Mutating an antibody Fv against a HicB-like antitoxin

The target is the HicB-like antitoxin of toxin-antitoxin system domain-containing protein from Sulfobacillus.

Target sequence: MARYTVIVEKGDGEYFAYVPALPGCTSAGKTPGEALDQIIEAINLTIVYLAEHQIPIPDRVETIAEVEVN

Starting Fv, numbered sequentially along each chain: VH: QVQLVQSGAEVKKPGASVKVSCKASGYTYTVGFTHWVRQAPGQGLEWMGRINPKNDYTKYAPRLQDRVTMTRDTSTSTVYMELSSLRSEDTAVYYCARGFLAGFSPEYWGQGTTVTVSS VL: DVVMTQSPLSLPVTLGQPASISCKSSQSLDHPYRGTQLNWFQQRPGQSPRRLIYEVSNRDSGVPDRFSGSGSGTDFTLKISRVEAEDVGVYYCMQGLRGTLTFGQGTRLEIK

Predicted starting complex, target first:
């Protein structure tokens, strides 16, 4: 079972899900939940695509942090 | 191996509607977005909108939102773009396009469908 | 509502010479996690567009290495190191940052 960090971003009246470890793996939906539901299948298909093209499959992003600045 | 095959050319009168199909093969039809992009004679590329074929979620260009509808048929791996209330300015080549790895950037393009609107 | 502006719009080039096309966006195309969302397309006469470069500088499979892309933020460049006859066509930059696509006006490359 692999885990991937997913980021959900709001823009232009919809929500986008991104996978930092898998560039180009994205989804969109009317709600954050819809975007997250779609990204699971997108991740799985991206992994299959990378494997079929013999491209190394990244495991995961280790961490994402927020820092306070002035 | 990935192919997008579009329906054939159409000739329409002003006020009519046109529905263009885009059949996908060689990949999983439900991943990513199918975009529709048109090109009037001698002009550049104009994005019309996109559809997520897994759940019918659509986003349309504001200029066309009142006249464009995009749908899909999962059983045939086909997406459709319908443009209503046609005007002579809608004369163009209509493309479907999609991609997998570069976010929303369309890697694969259909062959184009010429729609001519004339009185 | 991101506006993409290309220059020049017409680019006559001698065979074997370099060519350079500028693309400027009305807002930054950088993304903190997905990179910079700038793409280049080639449309040969009578053909569908073909993607050449995604995320500024990554060539698609089968694209000759004489094509290169560079830039960041709002300023981007497509270069062809030595123009060949098959390079004739129209080149478009495109942004896809927020899931809507916006193309530049196109640059027509011709052999003079």
């Amino acid at each position: 079972m692999a885990r991937y960090t997913v980021i959900v971003e709001k823009g232009d009246g919809e929500y986008f899900a991104y996978v930092p470890a898998l560039p180009g793996c994205t989804s969109a939906g009317k709600t954050p939940g819809e975007a997250l539901d779609q990204i699971i299948e997108a991740i799985n298909l991206t992994i299959v695509y990378l494997a079929e093209h013999q491209i190394p499959i990244p495991d995961r992003v280790e961490t994402i942090a927020e820092v306070e600045v002035n | 191996q990935v192919q997008l095959v579009q329906s054939g050319a159409e000739v329409k009168k002003p006020g009519a509607s046109v529905k263009v199909s885009c059949k996908a093969s060689g990949y999983t039809y439900t991943v990513g977005f199918t975009h529709w992009v048109r090109q009037a004679p001698g002009q550049g590329l104009e994005w019309m909108g996109r559809i997520n074929p897994k759940n019918d979620y659509t986003k349309y260009a504001p200029r066309l939102q009142d006249r464009v509808t995009m749908t899909r048929d999962t059983s045939t791996s086909t997406v459709y773009m319908e443009l209503s209330s046609l005007r002579s300015e809608d004369t163009a080549v209509y493309y479907c396009a999609r991609g997998f790895l570069a976010g929303f950037s369309p890697e694969y393009w259909g062959q184009g469908t010429t729609v001519t609107v004339s009185s | 509502d991101v506006v993409m502006t290309q220059s020049p719009l017409s680019l006559p080039v001698t065979l074997g010479q370099p060519a350079s096309i500028s693309c400027k966006s009305s807002q930054s195309l950088d993304h903190p996690y997905r990179g910079t969302q700038l793409n280049w397309f080639q449309q040969r006469p009578g053909q569908s567009p073909r993607r050449l470069i995604y995320e500024v500088s990554n060539r698609d499979s089968g694209v000759p290495d004489r094509f290169s892309g560079s830039g960041s933020g709002t300023d981007f460049t497509l270069k062809i190191s030595r123009v060949e006859a098959e390079d004739v066509g129209v080149y478009y930059c495109m942004q896809g940052l927020r899931g809507t696509l916006t193309f530049g006006q196109g640059t027509r490359l011709e052999i003079k």

Every structure and every effect on binding described here is a computed prediction, not a measurement.

1. The first candidate is H:Y57E/L:R98K, in CDR-H2 and CDR-L3 (H: and L: mark the heavy and light chains; target residues have no prefix). The starting design serves as the reference, meaning the best design so far, and it docks too uncertainly for either old residue to be assigned contacts. The pair is classed as affinity-reducing in the prediction. Its placement is also uncertain, so contacts cannot explain the result, and both mutations are dropped.

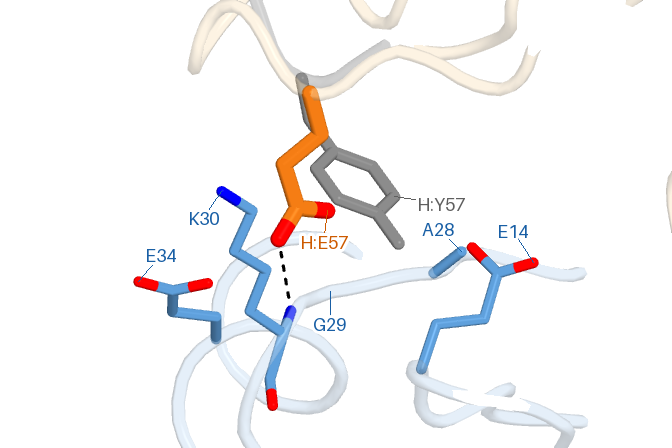
H:Y57E near target Glu14, Lys30 and Glu34, with the old side chain gray, the new one orange and target residues blue. In every panel, a dashed line is a polar contact in that particular model; the text goes by what most predictions agree on, which may be fewer bonds.

2. L:Y33F/L:R98K removes a hydroxyl from CDR-L1 and repeats the lysine substitution, again with no reliable contacts for the old residues. The predicted consequence for complex formation is about nil. L:Phe33 lies against Ile7, Tyr18 and Pro20, a plausible hydrophobic seat for a ring, while L:Lys98 only grazes Glu14 and Phe16. These contacts bring no clear advantage, and the reference stays.

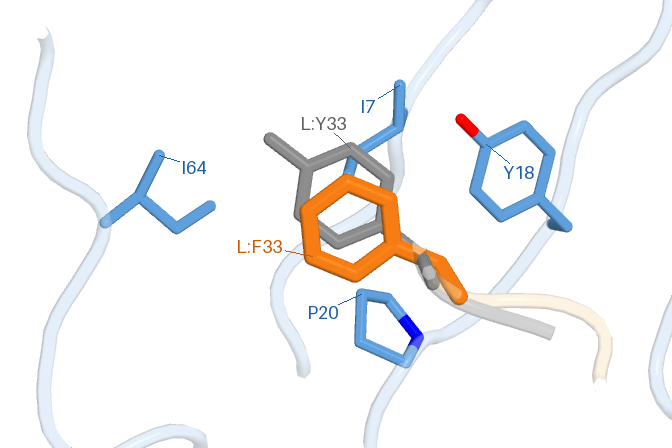
L:Y33F with target Ile7, Tyr18 and Pro20.

3. H:N55Y puts an aromatic ring in CDR-H2, replacing an asparagine with no assignable partners. Taken on its own, it appears to favor binding in the model. H:Tyr55 rests on the helical residues Glu34, Asp37 and Gln38 and hydrogen-bonds to Asp37. A broad ring with a polar tip probably suits this exposed, acidic helix surface. The candidate becomes the reference.

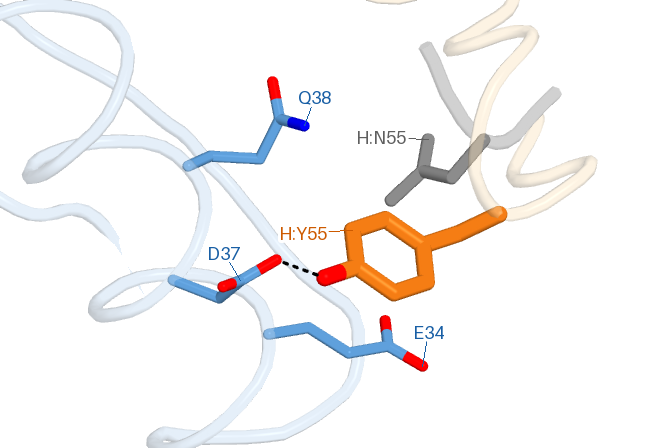
H:N55Y with target Glu34, Asp37 and Gln38.

4. H:Y55N/H:A102V takes that tyrosine off the helix and enlarges a CDR-H3 alanine that has no consistent partner. The predicted classification is affinity-reducing. The Fv no longer has a well-defined placement. Losing the tyrosine is the likely cause, given candidate 3, although the valine's share cannot be separated. Neither mutation is kept.

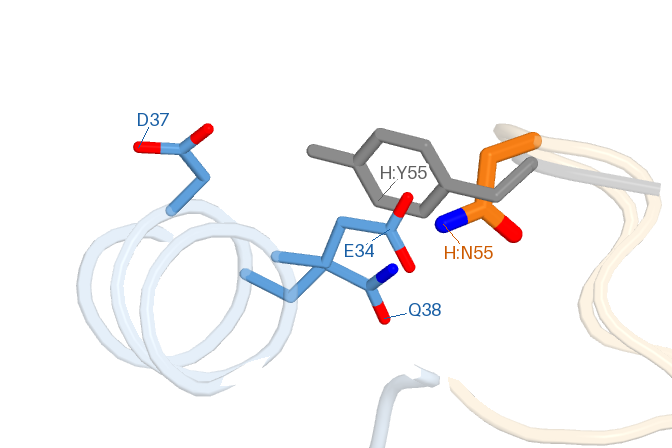
H:Y55N with target Glu34, Asp37 and Gln38.

5. H:F33V/L:Y33V shrinks a ring in each chain's first CDR: H:Phe33 sits on Ala28, and L:Tyr33 on Ile7 and Pro20. The computed consequence for complex formation is a loss. Docking again becomes uncertain. Valine may be too short to reach these surfaces, but either mutation could be responsible. The reference stands.

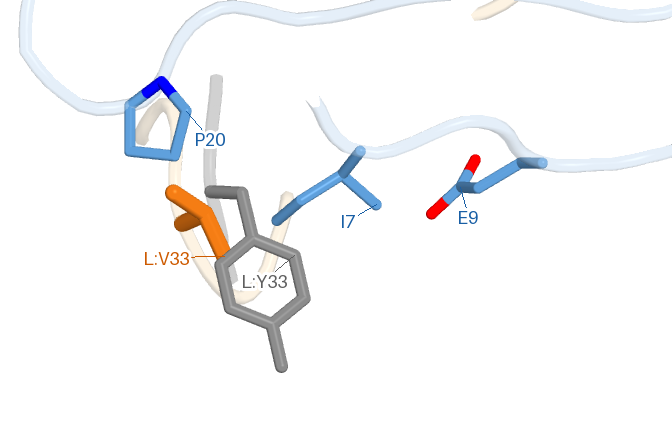
L:Y33V with target Ile7, Glu9 and Pro20.

6. In H:Y57D/L:G99F, the outgoing tyrosine hydrogen-bonds to Glu14 and lies against Glu14, Gly29 and Lys30, while the CDR-L3 glycine makes no lasting contact. Taken together, the mutations are predicted to favor binding. L:Phe99 covers the strand residues Phe16, Thr26, Ser27 and Ala28. H:Asp57 still touches Lys30, though it sits near the like-charged Glu34. Elsewhere, H:Thr30 gains hydrogen bonding to Glu41, H:Tyr29 replaces H:Val31 on Leu45, and H:Phe104 leaves Phe16. Burying strand surface under the new ring is a plausible explanation, but neither mutation is tested alone. Both are carried forward.

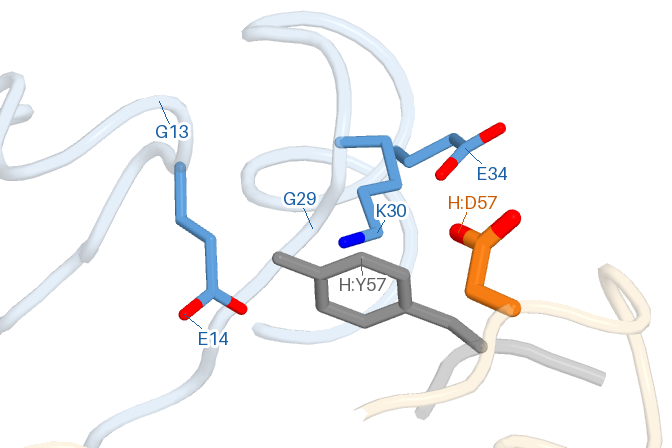
H:Y57D with target Glu14, Gly29, Lys30 and Glu34.

7. L:R34A trims a CDR-L1 arginine that contacts Tyr18 and Thr26 and shares a backbone hydrogen bond with Gly24. The mutant is classed as affinity-enhancing in the model. L:Ala34 gives up Thr26 but retains Tyr18 and the backbone bond. The useful interactions apparently need only a small residue, which may spare the cost of confining a long, charged side chain. This is the new reference.

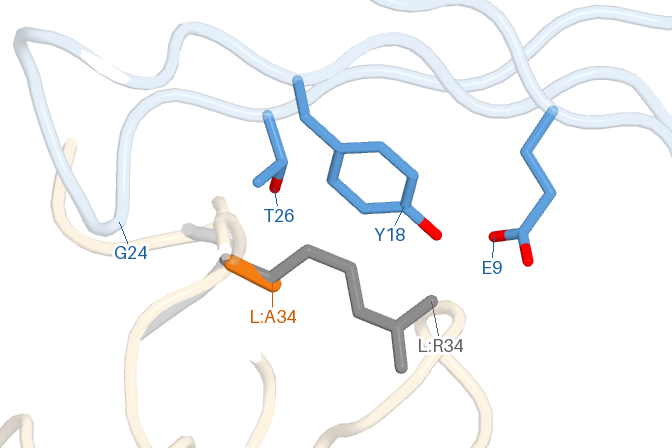
L:R34A with target Tyr18, Gly24 and Thr26.

8. H:V31G/H:Y55N changes residues facing the helix. H:Val31, in CDR-H1, touches Gln38 and Glu41 and bonds to Glu41 through its backbone; H:Tyr55 spans Glu34, Asp37 and Gln38. The predicted consequence for complex formation is a large loss. H:Gly31 retains only the backbone bond, and H:Asn55 merely brushes Glu34 and Gln38. H:Gly32 loses its backbone bond to Gln38, and the H:Lys54 salt bridge moves from Asp37 to Glu41. Removing both side chains probably loosens the fit along the helix, and the pair is discarded.

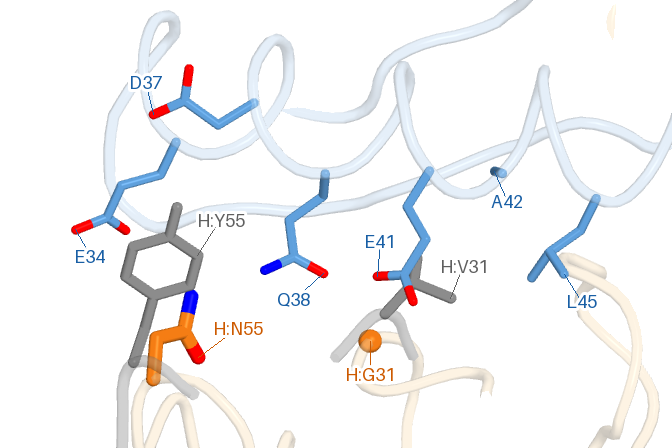
H:V31G/H:Y55N with target Glu34, Asp37, Gln38, Glu41 and Leu45.

9. H:Y29L/H:Y55K replaces the CDR-H1 tyrosine on Leu45 and the CDR-H2 tyrosine bonded to Asp37. As a pair, they appear to disfavor binding in the model. H:Leu29 finds no stable partner, H:Lys55 contacts only Gln38, and H:Thr30 and H:Gly32 lose backbone bonds to the helix. Lysine forms no salt bridge despite the nearby acids, suggesting that opposite charge is no substitute for the ring's fit, though H:Y29L may also contribute. The reference is unchanged.

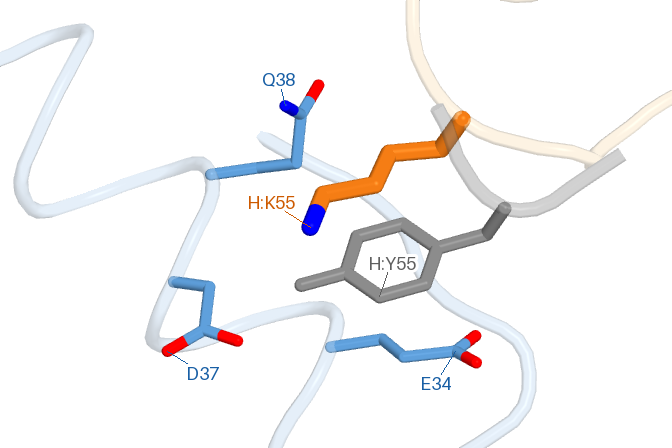
H:Y55K with target Glu34, Asp37 and Gln38.

10. H:L101P alters a CDR-H3 leucine that lies across Leu45, Thr46 and Tyr49. It makes essentially no difference to predicted complex formation. H:Pro101 reaches only Leu45, where H:Val31 also takes over from H:Tyr29, and H:Thr30 loses its bonding to Glu41. Proline's rigidity might offset the lost contacts. The mutation is not adopted here.

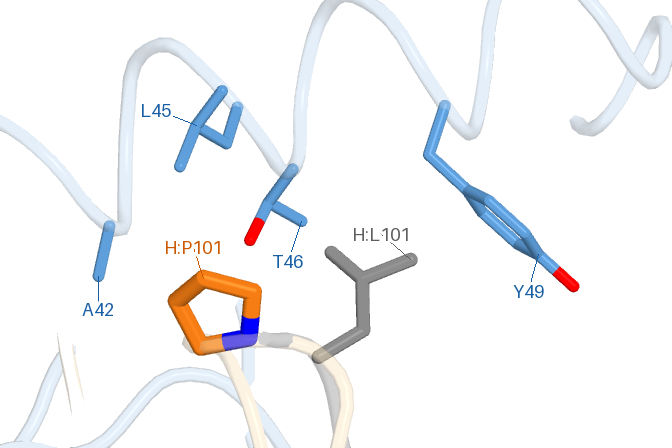
H:L101P with target Leu45, Thr46 and Tyr49.

11. L:R98Y replaces an arginine that forms salt bridges with Glu9 and Asp12 and leans on Phe16. By itself, the mutation is predicted to disfavor binding. L:Tyr98 preserves the Phe16 contact but cannot form the bridges. Although H:Lys59 picks up Asp12, L:Ala34 loses its backbone bond to Gly24. This acidic patch seems to want a positive charge as well as packing, and the arginine stays.

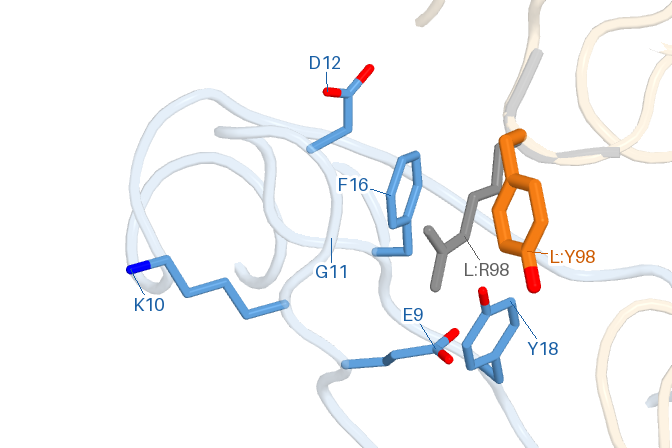
L:R98Y with target Glu9, Asp12 and Phe16.

12. H:N52S/H:A102Q shortens a CDR-H2 asparagine hydrogen-bonded to Gln38 and lengthens an alanine that now just reaches Gly24. The computed classification is affinity-reducing. H:Ser52 hardly meets Gln38, H:Gln102 only skims Gly24 and Tyr49, and H:Leu101 loses Thr46. Serine is probably too short to keep the bond, while glutamine adds little contact in exchange. Both mutations are set aside.

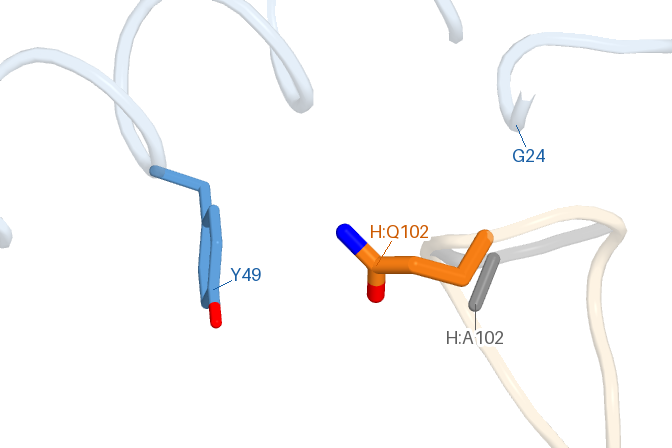
H:A102Q with target Gly24 and Tyr49.

13. H:N52V changes the same Gln38-bonded asparagine, this time alone. The modelled consequence for complex formation is a large loss. H:Val52 makes only marginal contact with Gln38, and CDR-H1 loses contacts with Gln38, Glu41 and Leu45. Valine's side chain cannot hydrogen-bond, and the wider disruption suggests that the asparagine helps position the neighboring loop on the helix. The reference keeps H:Asn52.

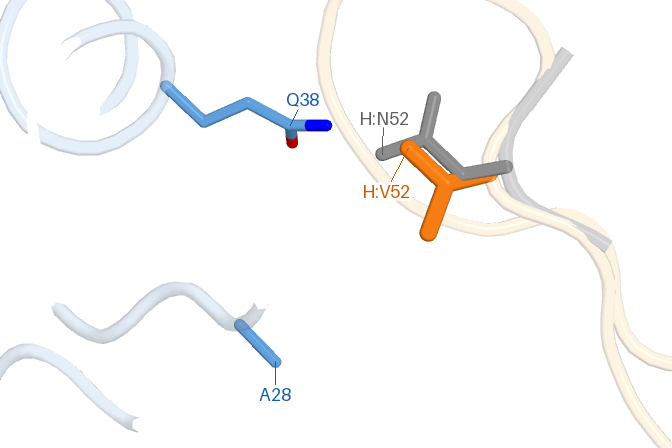
H:N52V with target Ala28 and Gln38.

14. H:L101P/L:G35A revisits the leucine on Leu45, Thr46 and Tyr49 and adds a methyl group to a CDR-L1 glycine that grazes Gly24. In combination, they appear to favor binding in the prediction. L:Ala35 nestles against Pro23 and forms a backbone-to-backbone hydrogen bond with it, while the heavy chain adjusts much as in candidate 10. Since proline alone is neutral against the same reference, the gain probably comes from the alanine or its pairing with proline. Alanine may steady the loop in a shape suited to the new bond. Both mutations enter the reference.

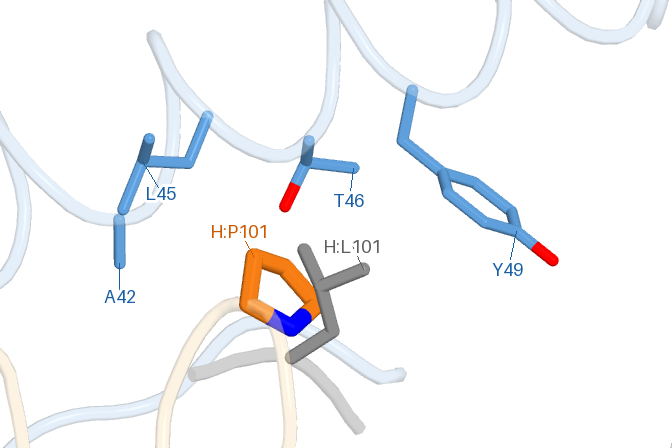
H:L101P with target Ala42, Leu45, Thr46 and Tyr49.

15. H:N52T/L:E55N replaces the asparagine bonded to Gln38 and a CDR-L2 glutamate in glancing contact with Gly24. The pair is classed as strongly affinity-reducing in the model. H:Thr52 only brushes Ala28 and Gln38, L:Asn55 has no consistent partner, and the backbone bonds from H:Thr30 and H:Gly32 to Gln38 disappear, as does the H:Lys59 bridge to Glu14. The light-chain effect is not isolated, but the resemblance to valine suggests that beta-branched residues fit poorly in place of H:Asn52. Neither mutation is retained.

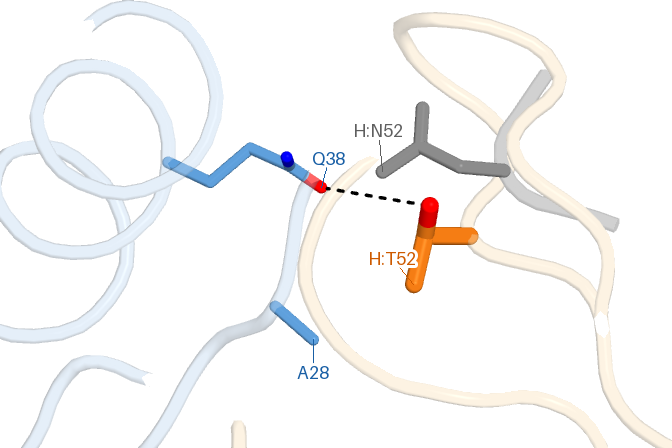
H:N52T with target Ala28 and Gln38.

16. H:K59Y exchanges the CDR-H2 lysine that bridges to Glu14 for a neutral ring. Taken alone, it is expected to disfavor binding. H:Tyr59 scarcely touches Glu14, and L:Phe99 loses Phe16. As in candidate 11, a ring seems a poor replacement for a charge pair, and the lysine stays.

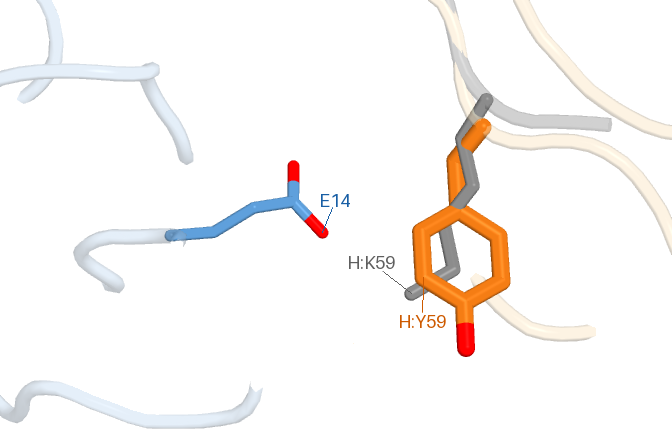
H:K59Y with target Glu14.

17. L:T100I changes a CDR-L3 threonine that has no regular contact with the target. The predicted classification is affinity-neutral. Isoleucine finds no partner either, so its added hydrophobic surface presumably goes unused. The reference is retained.

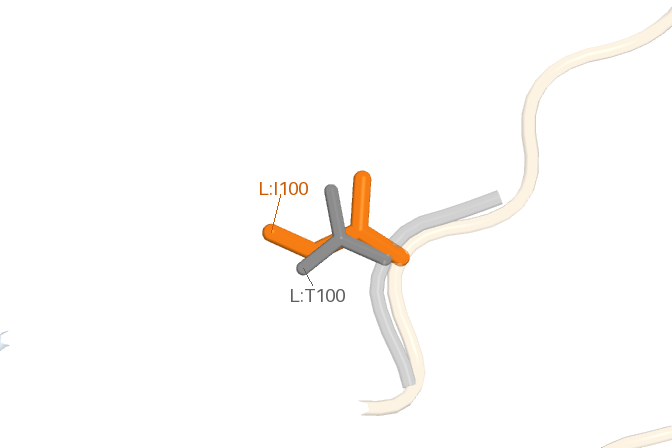
L:T100I, with no target residue close enough to draw.

18. L:Y33E/L:A35G replaces the tyrosine now resting on Ile7 and Tyr18 and the alanine engaging Pro23. The predicted consequence for complex formation is a loss. L:Glu33 still touches Ile7 and Tyr18, but L:Gly35 lets go of Pro23, and gains elsewhere, including a hydrogen bond from L:His31 to Glu9, do not compensate. Placing a charge on a hydrophobic patch and releasing Pro23 may both be costly. The pair is dropped.

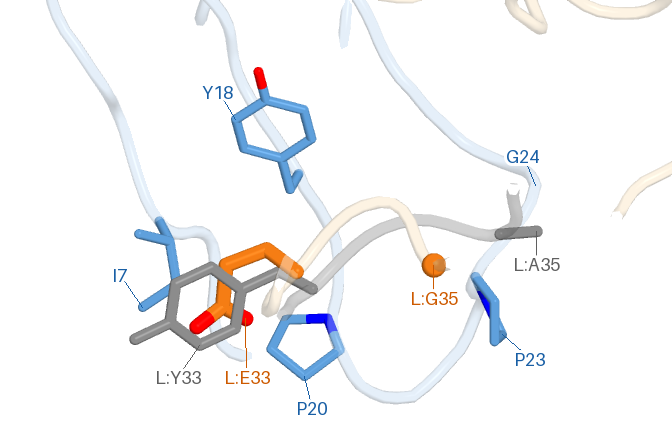
L:Y33E/L:A35G with target Ile7, Tyr18, Pro20, Pro23 and Gly24.

The best design overall is candidate 14, carrying H:N55Y/H:Y57D/H:L101P/L:R34A/L:G35A/L:G99F. It has a confidently modelled interface and is predicted to bind far better than the starting Fv.

Final sequence: VH: QVQLVQSGAEVKKPGASVKVSCKASGYTYTVGFTHWVRQAPGQGLEWMGRINPKYDDTKYAPRLQDRVTMTRDTSTSTVYMELSSLRSEDTAVYYCARGFPAGFSPEYWGQGTTVTVSS VL: DVVMTQSPLSLPVTLGQPASISCKSSQSLDHPYAATQLNWFQQRPGQSPRRLIYEVSNRDSGVPDRFSGSGSGTDFTLKISRVEAEDVGVYYCMQGLRFTLTFGQGTRLEIK

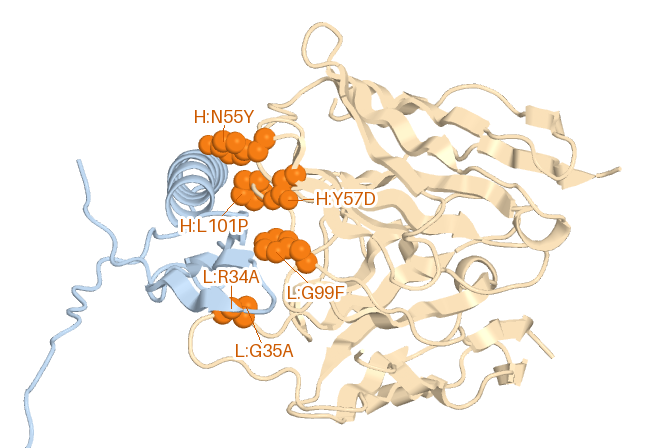
The whole final complex, with the target pale blue, the binder pale orange and side chains that differ from the start as orange spheres.

Along the target's helix, the predictions favor a tyrosine at H:55 over Glu34, Asp37 and Gln38, and an asparagine at H:52 to hydrogen-bond with Gln38. The H:Thr30 and H:Gly32 backbones also bond to Gln38, while H:Val31, H:Phe100 and H:Pro101 cover the hydrophobic stretch at Leu45 and Tyr49. On the strands, they favor designs with aromatic rings at L:99, L:33 and H:33, although these positions only ever change in paired mutations. Beside Tyr18 and the Pro23 loop, they favor small alanines at L:34 and L:35. Positive charges at L:98 and H:59 match the acidic Asp12 and Glu14, with further salt bridges from H:Arg50 to Glu14, H:Lys54 to Asp37 and H:Asp57 to Lys30.

The predictions argue against replacing H:Asn52, especially with a beta-branched residue, against stripping side chains from the helix contact, and against trading the salt bridges at L:98 or H:59 for tyrosine. Extra hydrophobic bulk that does not reach the target, as at L:100, brings no predicted benefit.